Minibinder design against a Neisseria chenwenguii DUF4298 protein

The chemical problem at this site was to cover a mostly helical surface on which greasy side chains lay among charged and polar ones. Burying the first kind is generally favorable, whereas burying the second costs energy unless new partners replace the lost water. The target was a DUF4298 domain-containing protein from Neisseria chenwenguii, possibly a single domain of it, and the binder was a 93-residue minibinder. No binding was measured, and every structure and outcome here was computed.

Target sequence: MRFHYNDCISARAICGIAFPKNVNNKKEYSMLDEQRLNQIRQMEQTLNDATELMAKIEQLQEEWKNQQPHIQALLDYYFQGDWRADYEAFDNGKIPQGMSCGVLSEDAVFNLISDQQRLSIEAIKLAVKALER

Starting binder sequence: MSEEIKKKGGSKRYNEFPIGMFKSQFEQLMPILKKVIEKAKNGGIADEHVKAFKEVFSEFLESIENDVKKFKLTDEELEKQIKEFEELLKKLQ

In silico complex, binder last:
Amino acid sequence: MRFHYNDCISARAICGIAFPKNVNNKKEYSMLDEQRLNQIRQMEQTLNDATELMAKIEQLQEEWKNQQPHIQALLDYYFQGDWRADYEAFDNGKIPQGMSCGVLSEDAVFNLISDQQRLSIEAIKLAVKALER
Amino acid sequence: MSEEIKKKGGSKRYNEFPIGMFKSQFEQLMPILKKVIEKAKNGGIADEHVKAFKEVFSEFLESIENDVKKFKLTDEELEKQIKEFEELLKKLQ
């Protein structure tokens, strides 16, 4: 049976060599010192923060999953569809002024796909790290 | 020059984008697959999670192989990466 550092070295330790068991120190077991209580509080806060983060990630992953058909439509438009013809129409002034046409920039769809690849690779790396021992 | 810029910006860059993108994906995923293989041998990842990674990497490979066939893509380096990735996958249980 071990007391805190000061208690273990105190007059009680000298007097009795009572270390063997002190099974009668039930009161000492029932009262955690402040250092242990602070550690528990810190771990509780850490758990709560991580739990909240997991819920946010789950929500964002569901939203990302739901975007897949839409991202595929952009890919199909950009690589196989009318993107090039629409770009030329824009370049030739055939699209009304004031219409938002960011999708017709040379880099917009490419940058989105590149961002998705980067985030996907990082997510796989993170999954490996989280599941390794 | 402006006519050439329009043609190259649209047709050449975008027609070759899938091949370049697939090569980049293999370059980034190959070390990760090798790490999972190493961890699986040493018990560093539970068997059930190794199986899940194998499914993910297999679906990735299949998706690329399907796109290669669908768009009739031909590239010697990409073909080597596909073969290497497939061989590495066989090392997972």

In the starting model, the binder's N-terminal loop lay by target Phe79 and Arg84, and its first helix ran along target Gln117, Ile121, Ile124 and Val128. The following loop and second helix met the target's C-terminal end, from Ala127 to Arg133. Each variant was compared with the parent sequence, meaning the best design up to that point. All mutations were in the binder.

Variant 1. With G10V and F53A, predicted affinity was severely compromised, and the binder could not be placed reliably. Gly10, in the N-terminal loop, had grazed target Trp83 and Arg84, while Phe53 in the second helix had rested on target Ala127, Val128 and Leu131. Valine may have restricted the loop, and alanine removed a ring from a hydrophobic patch, but the two effects were not separated.

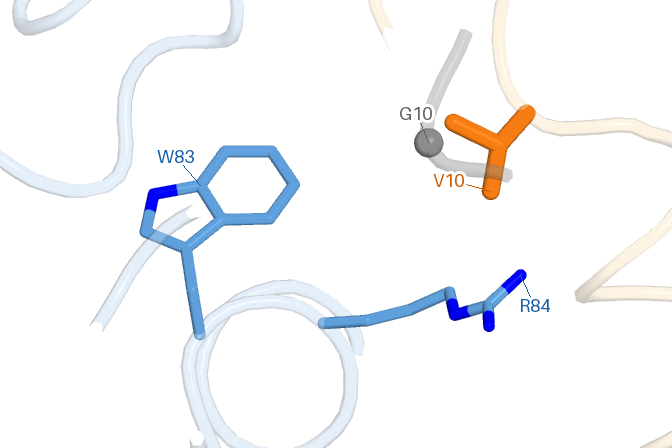
G10V beside target Trp83 and Arg84, with the old side chain in gray, the new one in orange and target residues in blue. Throughout, dashed lines are the polar contacts of just the one model drawn; some don't hold up in repeat predictions, and the text doesn't count them.

Variant 2. Against the parent sequence, L29P with V36K likely lost on binding by a wide margin. Both positions were in the first helix, where Leu29 had contacted target Ile121 and Val36 had contacted target Val128. No dependable complex emerged. Proline disrupts helical hydrogen bonding, and lysine brought a charge to a nonpolar contact, so either could have been responsible.

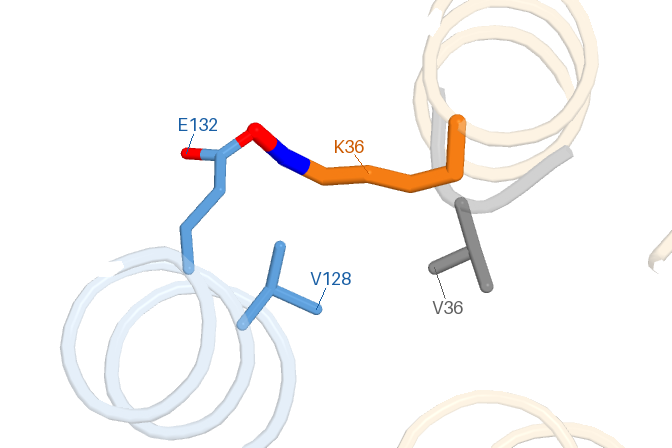
V36K with target Val128 and Glu132.

Variant 3. In short, K7M with L29K likely meant worse binding, and the binder's position was again uncertain. Lys7 in the loop had only brushed target Arg84, making the loss of Leu29 against target Ile121 the more plausible cause. Both failed replacements of this leucine were consistent with a need for a helix-compatible hydrophobic residue, though neither was tested alone.

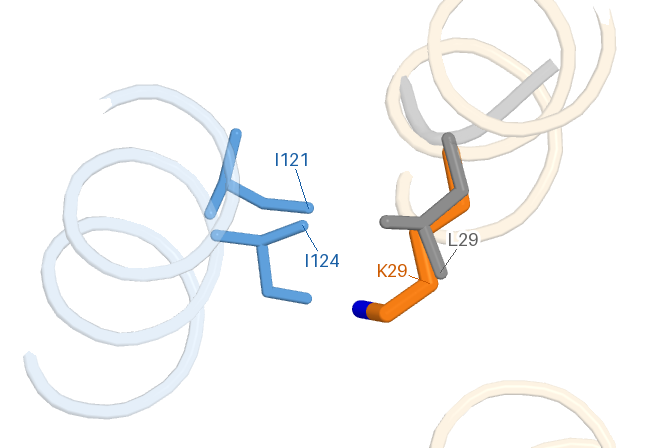
L29K with target Ile121 and Ile124.

Variant 4. The computed consequence of Q28L for complex formation was a loss. Glutamine and leucine at this first-helix position both lay against target Ile121, so the contacts did not explain the result. A greasier side chain was not automatically better, even beside an isoleucine.

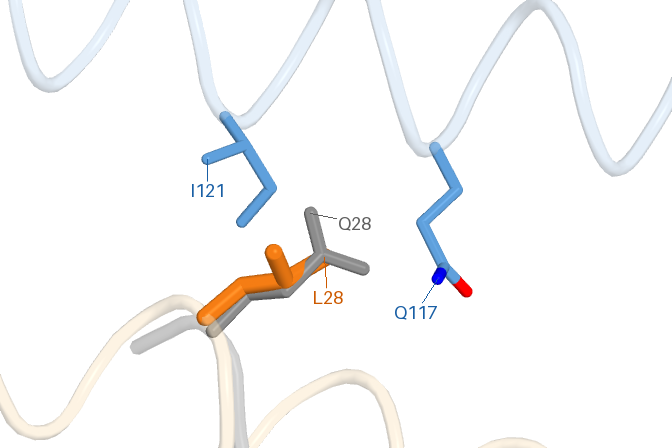
Q28L with target Gln117 and Ile121.

Variant 5. Given K6Y, predicted binding stayed about level. Lys6 in the loop had hydrogen-bonded to target Arg84 through its backbone, whereas tyrosine found no lasting partner. That bond therefore appeared dispensable, and the starting sequence remained the parent.

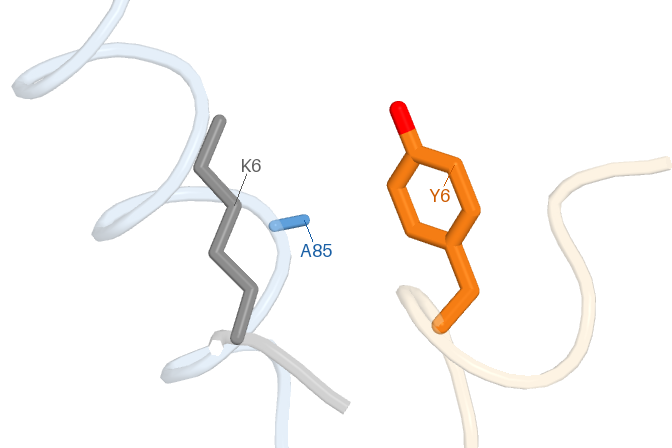
K6Y near target Ala85, with the old binder superimposed on the new pose.

Variant 6. With K6E, F17L and I45V, predicted affinity was compromised, and no trustworthy binding arrangement was found. Among these loop residues, Lys6 had made the backbone bond to target Arg84, Phe17 had lacked a stable target contact, and Ile45 had touched target Glu132. A charge reversal and two smaller hydrophobic side chains arrived together, leaving the cause unresolved.

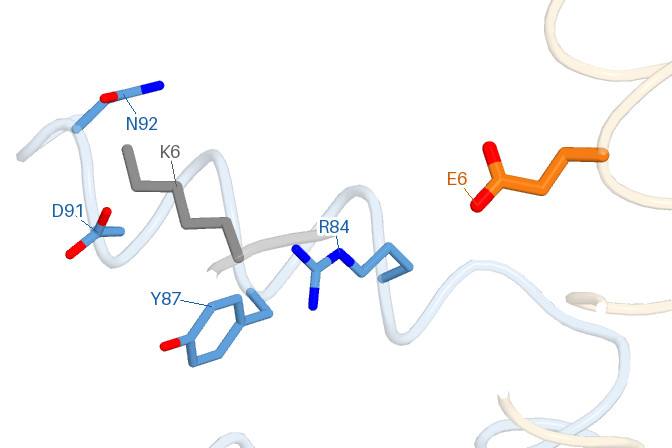
K6E with target Arg84, Tyr87, Asp91 and Asn92, the variant being superimposed on the earlier design's pose.

Variant 7. Against the parent sequence, G44R with F71E likely won on binding. Gly44, in the loop between the helices, had formed a main-chain hydrogen bond with target Arg133. Arginine kept it, added a bond to that residue's backbone, and lay along target Glu132 in a salt bridge. Binder Lys35 gave up its own bridge to Glu132 and its contact with target Val128, which binder Lys39 now reached. In the second helix, Phe71 had made no regular target contact, and glutamate only skimmed target Gln80. The arginine offered the clearer explanation but was not isolated. Both mutations were carried forward.

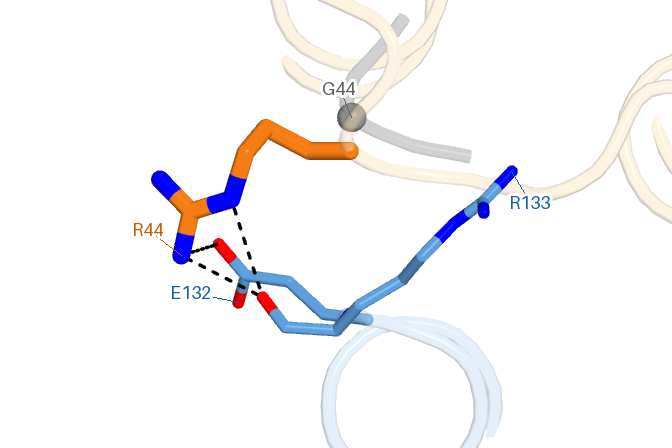
G44R with target Glu132 and Arg133.

Variant 8. For K8R, the likely result was no real change in binding. Lys8 in the loop had no persistent partner, and arginine came only just within reach of the like-charged target Arg84. Binder Gly43 lost a backbone hydrogen bond to target Arg133 without evident cost. The mutation was not kept.

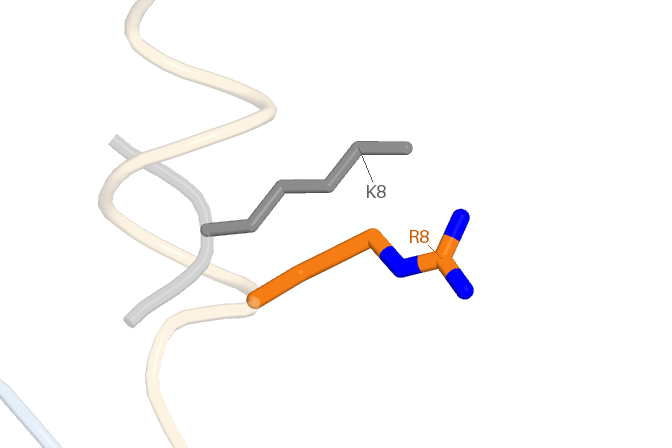
K8R, with no target residue near enough to be drawn.

Variant 9. I45F brought a computed gain in complex formation. In the parent sequence, Ile45 in the interhelical loop had made only glancing contact with target Leu131 and Arg133. Phenylalanine settled against target Val128, Leu131 and Glu132, suggesting that a broad ring covered this patch better than a shorter, branched chain. The gain came despite lost contacts from binder Lys39 to Val128, Gly43 to Arg133 and Phe53 to Ala127. This variant became the parent sequence.

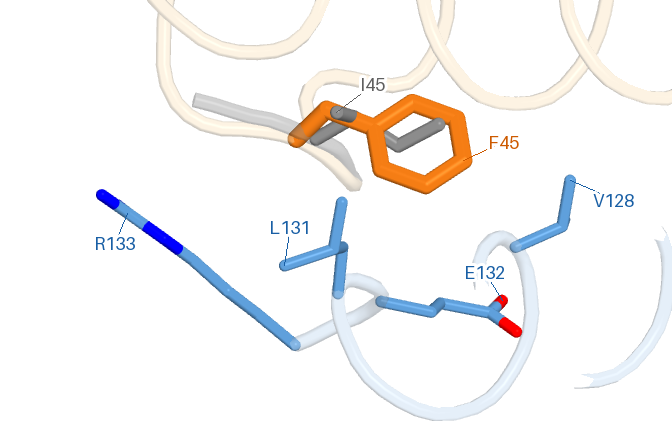
I45F with target Val128, Leu131, Glu132 and Arg133.

Variant 10. Given K35Y and A46L, predicted binding held roughly steady. Lys35 in the first helix had by now no firm target contact. Tyrosine lay across target Val128, Lys129 and Glu132 and hydrogen-bonded to the last two. In the loop, leucine leaned on target Arg133, which Ala46 had scarcely reached. The binder shifted and regained the bond from its Gly43 to Arg133, yet the added contacts brought no net benefit, and neither mutation was kept.

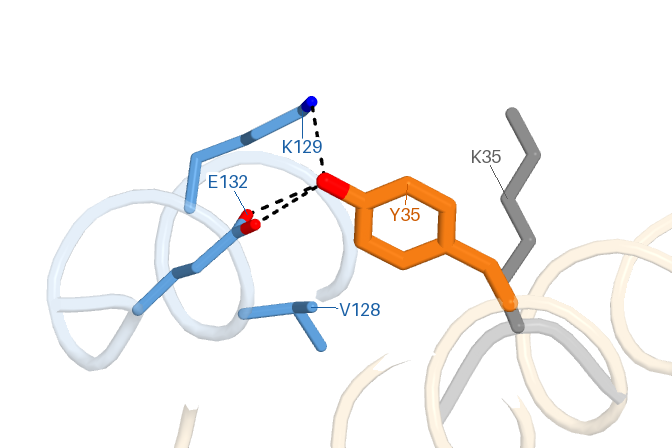
K35Y with target Val128, Lys129 and Glu132.

Variant 11. With R13M, M21F and K35Y, predicted affinity was essentially unaltered. Met13 in the loop reached target Phe79, where arginine had held no regular contact. Phe21 in the first helix rested on target Ile113, which methionine had only brushed, and Tyr35 repeated its interactions. Binder Gln28 lost a hydrogen bond to target Gln117, and binder Lys39 lost a salt bridge to target Glu132, so gains and losses may have cancelled. The parent sequence stood.

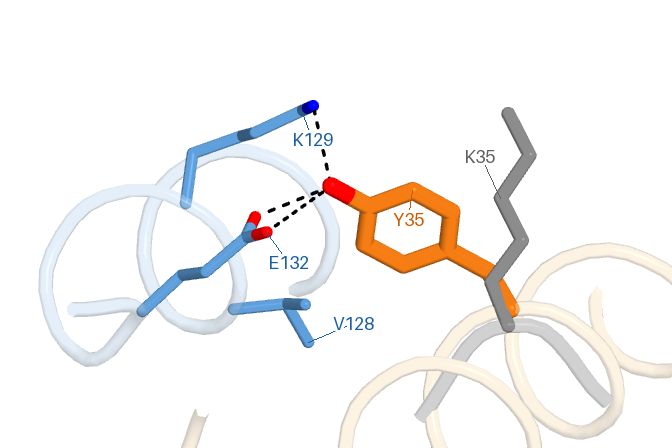
K35Y and its target neighbors Val128, Lys129 and Glu132.

Variant 12. Against the parent sequence, K6I, M21F and K35Y together likely won on binding. Phe21 covered target Ile113 and Gln117, Tyr35 engaged as before, and the same Gln28 and Lys39 bonds were lost. Neither lysine nor isoleucine at position 6 held the target, but the nearby loop did: binder Gly10 and Ser11 formed backbone hydrogen bonds with target Tyr78, and Gly10 also with target Arg84. Relative to variant 11, this sequence had Ile6 and retained Arg13, and either might have helped seat the loop. All three mutations entered the parent sequence.

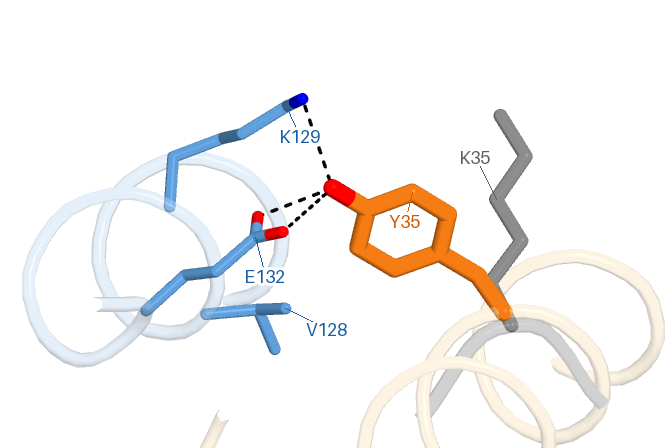
K35Y shown against target Val128, Lys129 and Glu132.

Variant 13. R13M with Y14E likely made for worse binding. In the parent loop, Arg13 had formed a salt bridge with target Asp107. Tyr14 had nestled among target Tyr78, Phe79, Asp107 and Phe110, hydrogen-bonding to the aspartate. Methionine made no stable contact, and glutamate only grazed Phe79. The binder moved, and its Gly10 and Ser11 backbone bonds disappeared. An acid was plausibly a poor substitute for a ring amid aromatic residues and another acid, though the lost salt bridge may also have mattered.

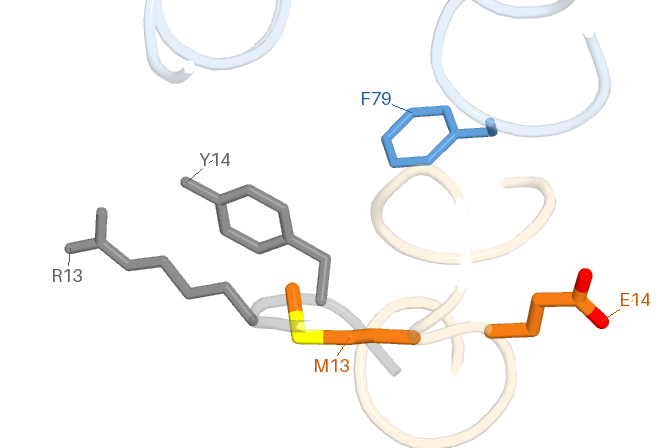
Y14E and R13M with target Phe79, the old binder being superimposed on the new pose.

Variant 14. M1L, S2A and I32V produced a computed loss in complex formation. The first two positions stayed clear of the target before and after. In the first helix, Ile32 had spanned target Ile124 and Lys125, whereas the shorter valine reached only Lys125. Binder Leu29 picked up Ile124 and binder Phe17 met target Phe110, but Ser11 and Tyr14 in the loop lost their hold on target Tyr78. Reduced hydrophobic coverage was a reasonable, unproven explanation.

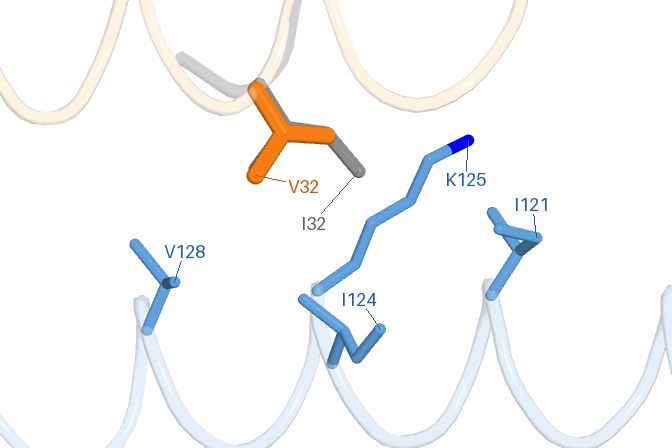
I32V with target Ile121, Ile124, Lys125 and Val128.

Variant 15. Given K39D and F45R, predicted binding dropped sharply. Lys39 in the first helix had lain against target Glu132, and aspartate put a like charge beside it. Arg45 touched target Val128 and Glu132 and hydrogen-bonded to the backbones of Val128 and Leu131, but gave up the ring's nonpolar contact with Leu131. Binder Tyr35 also ceased to rest on Glu132. Repulsion and a charge on the hydrophobic patch may both have contributed.

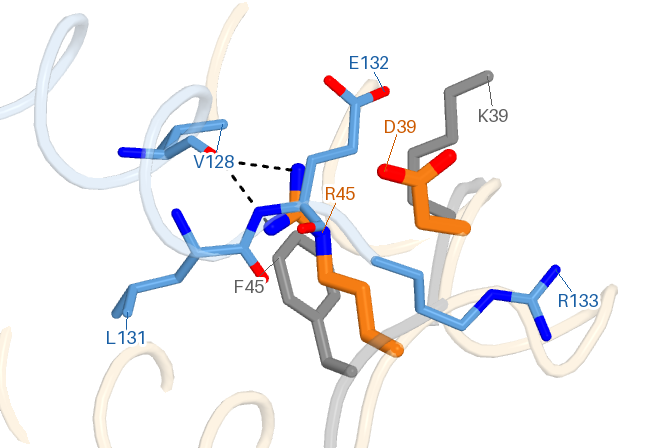
F45R and K39D with target Val128, Leu131, Glu132 and Arg133.

Variant 16. With S24D and F45I, predicted affinity was compromised. Aspartate preserved the hydrogen bond from Ser24, in the first helix, to target Gln117. Isoleucine lost the close fit of Phe45, making only marginal contact with target Leu131, Glu132 and Arg133. New contacts from binder Ile6 to target Arg84 and from binder Lys39 to Glu132 did not compensate. The result mirrored variant 9, although a cost from the aspartate could not be excluded.

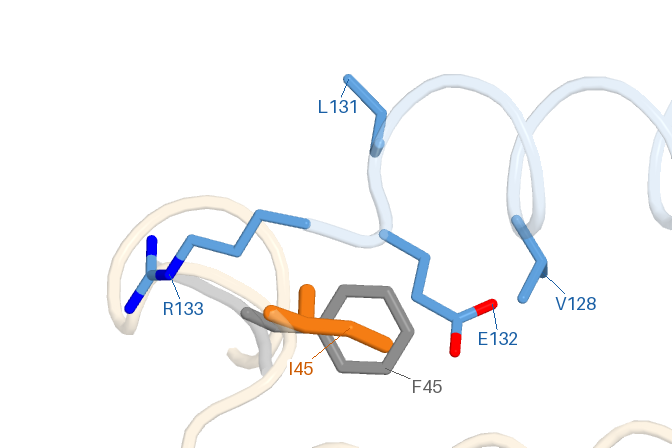
F45I with target Val128, Leu131, Glu132 and Arg133.

Variant 17. Against the parent sequence, G20Y, S24Q and I64A likely lost on binding. In the first helix, Tyr20 reached target Phe110 where glycine had made no contact, but Gln24 lost the serine's hydrogen bond to target Gln117. Binder Gln28 bonded to Gln117 instead, while Phe21 lost touch with it, and binder Ser11 and Tyr14 released target Tyr78. Position 64 in the second helix engaged the target in neither form, so any effect of alanine probably acted through the binder's fold. No single mutation could be blamed.

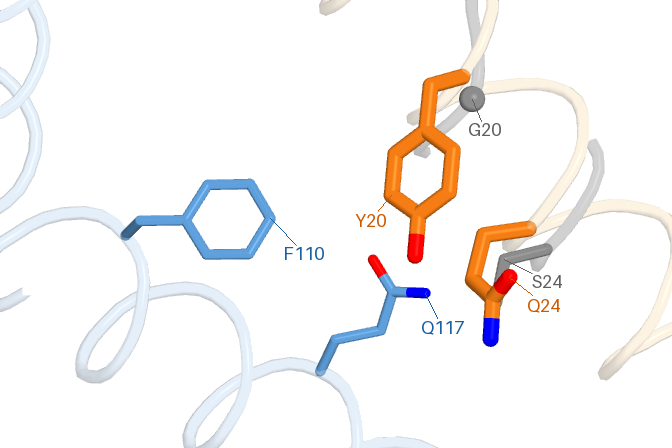
S24Q and G20Y with target Phe110 and Gln117.

Variant 18. Y14E with Q28E likely gave worse binding. Glu28 kept the glutamine's contact with target Ile121 and added contact and a hydrogen bond with target Gln117. Glu14, however, retained none of the tyrosine's interactions. As in variant 13, the binder shifted and the Gly10 and Ser11 backbone bonds vanished. Because Arg13 was present this time, the shared loss of Tyr14 was the likeliest cause.

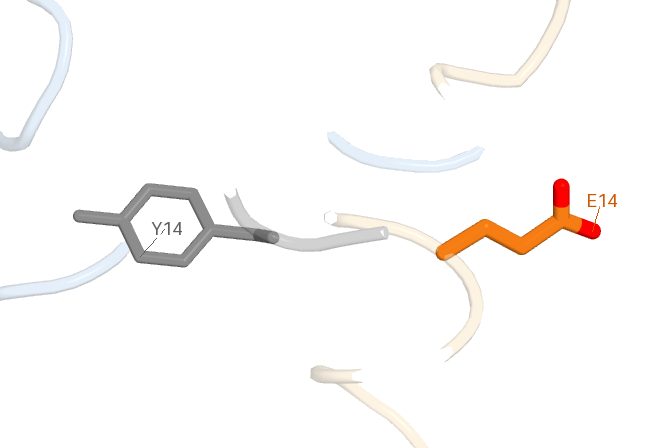
Y14E with the old binder superimposed on the new pose and no target residue close enough to be drawn.

The best design overall was variant 12, carrying K6I, M21F, K35Y, G44R, I45F and F71E. It was predicted to bind far better than the starting design, with a confidently modelled interface.

Final binder sequence: MSEEIIKKGGSKRYNEFPIGFFKSQFEQLMPILKYVIEKAKNGRFADEHVKAFKEVFSEFLESIENDVKKEKLTDEELEKQIKEFEELLKKLQ

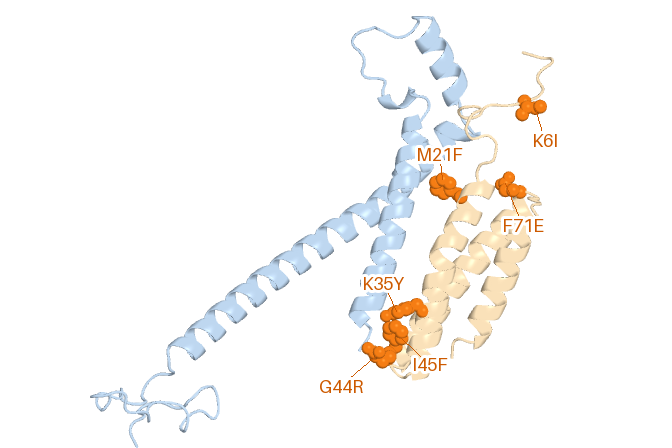
The final complex, with the target in pale blue, the binder in pale orange and side chains that differ from the start as orange spheres.

The predictions favored a binder that held both ends of the site and covered the hydrophobic strip between them. At the target's C-terminal end, the clearest preference was for an aromatic ring at binder position 45, over target Val128 and Leu131 and supported by binder His49 and Phe53. Target Glu132 was best accompanied by basic or hydrogen-bonding residues, namely binder Arg44, Lys39 and Tyr35, though the tyrosine's own benefit was not established. Along the strip, the favored design placed hydrophobic Phe21, Leu29, Ile32 and Val36 against target Ile113, Ile121, Ile124 and Val128, with polar Ser24 and Gln25 bonding to target Gln117. At the other end, binder Tyr14 sat among the target's aromatic residues and joined Arg13 in binding target Asp107, while the Gly10 and Ser11 backbone fastened the loop to target Tyr78.

The predictions disfavored leucine at binder position 28 and, in combination with other mutations, an acid at 14 or 39, proline at 29, a charge at 29, 36 or 45, and smaller side chains at 32, 45 or 53. Extra contacts alone were no guarantee of better predicted binding.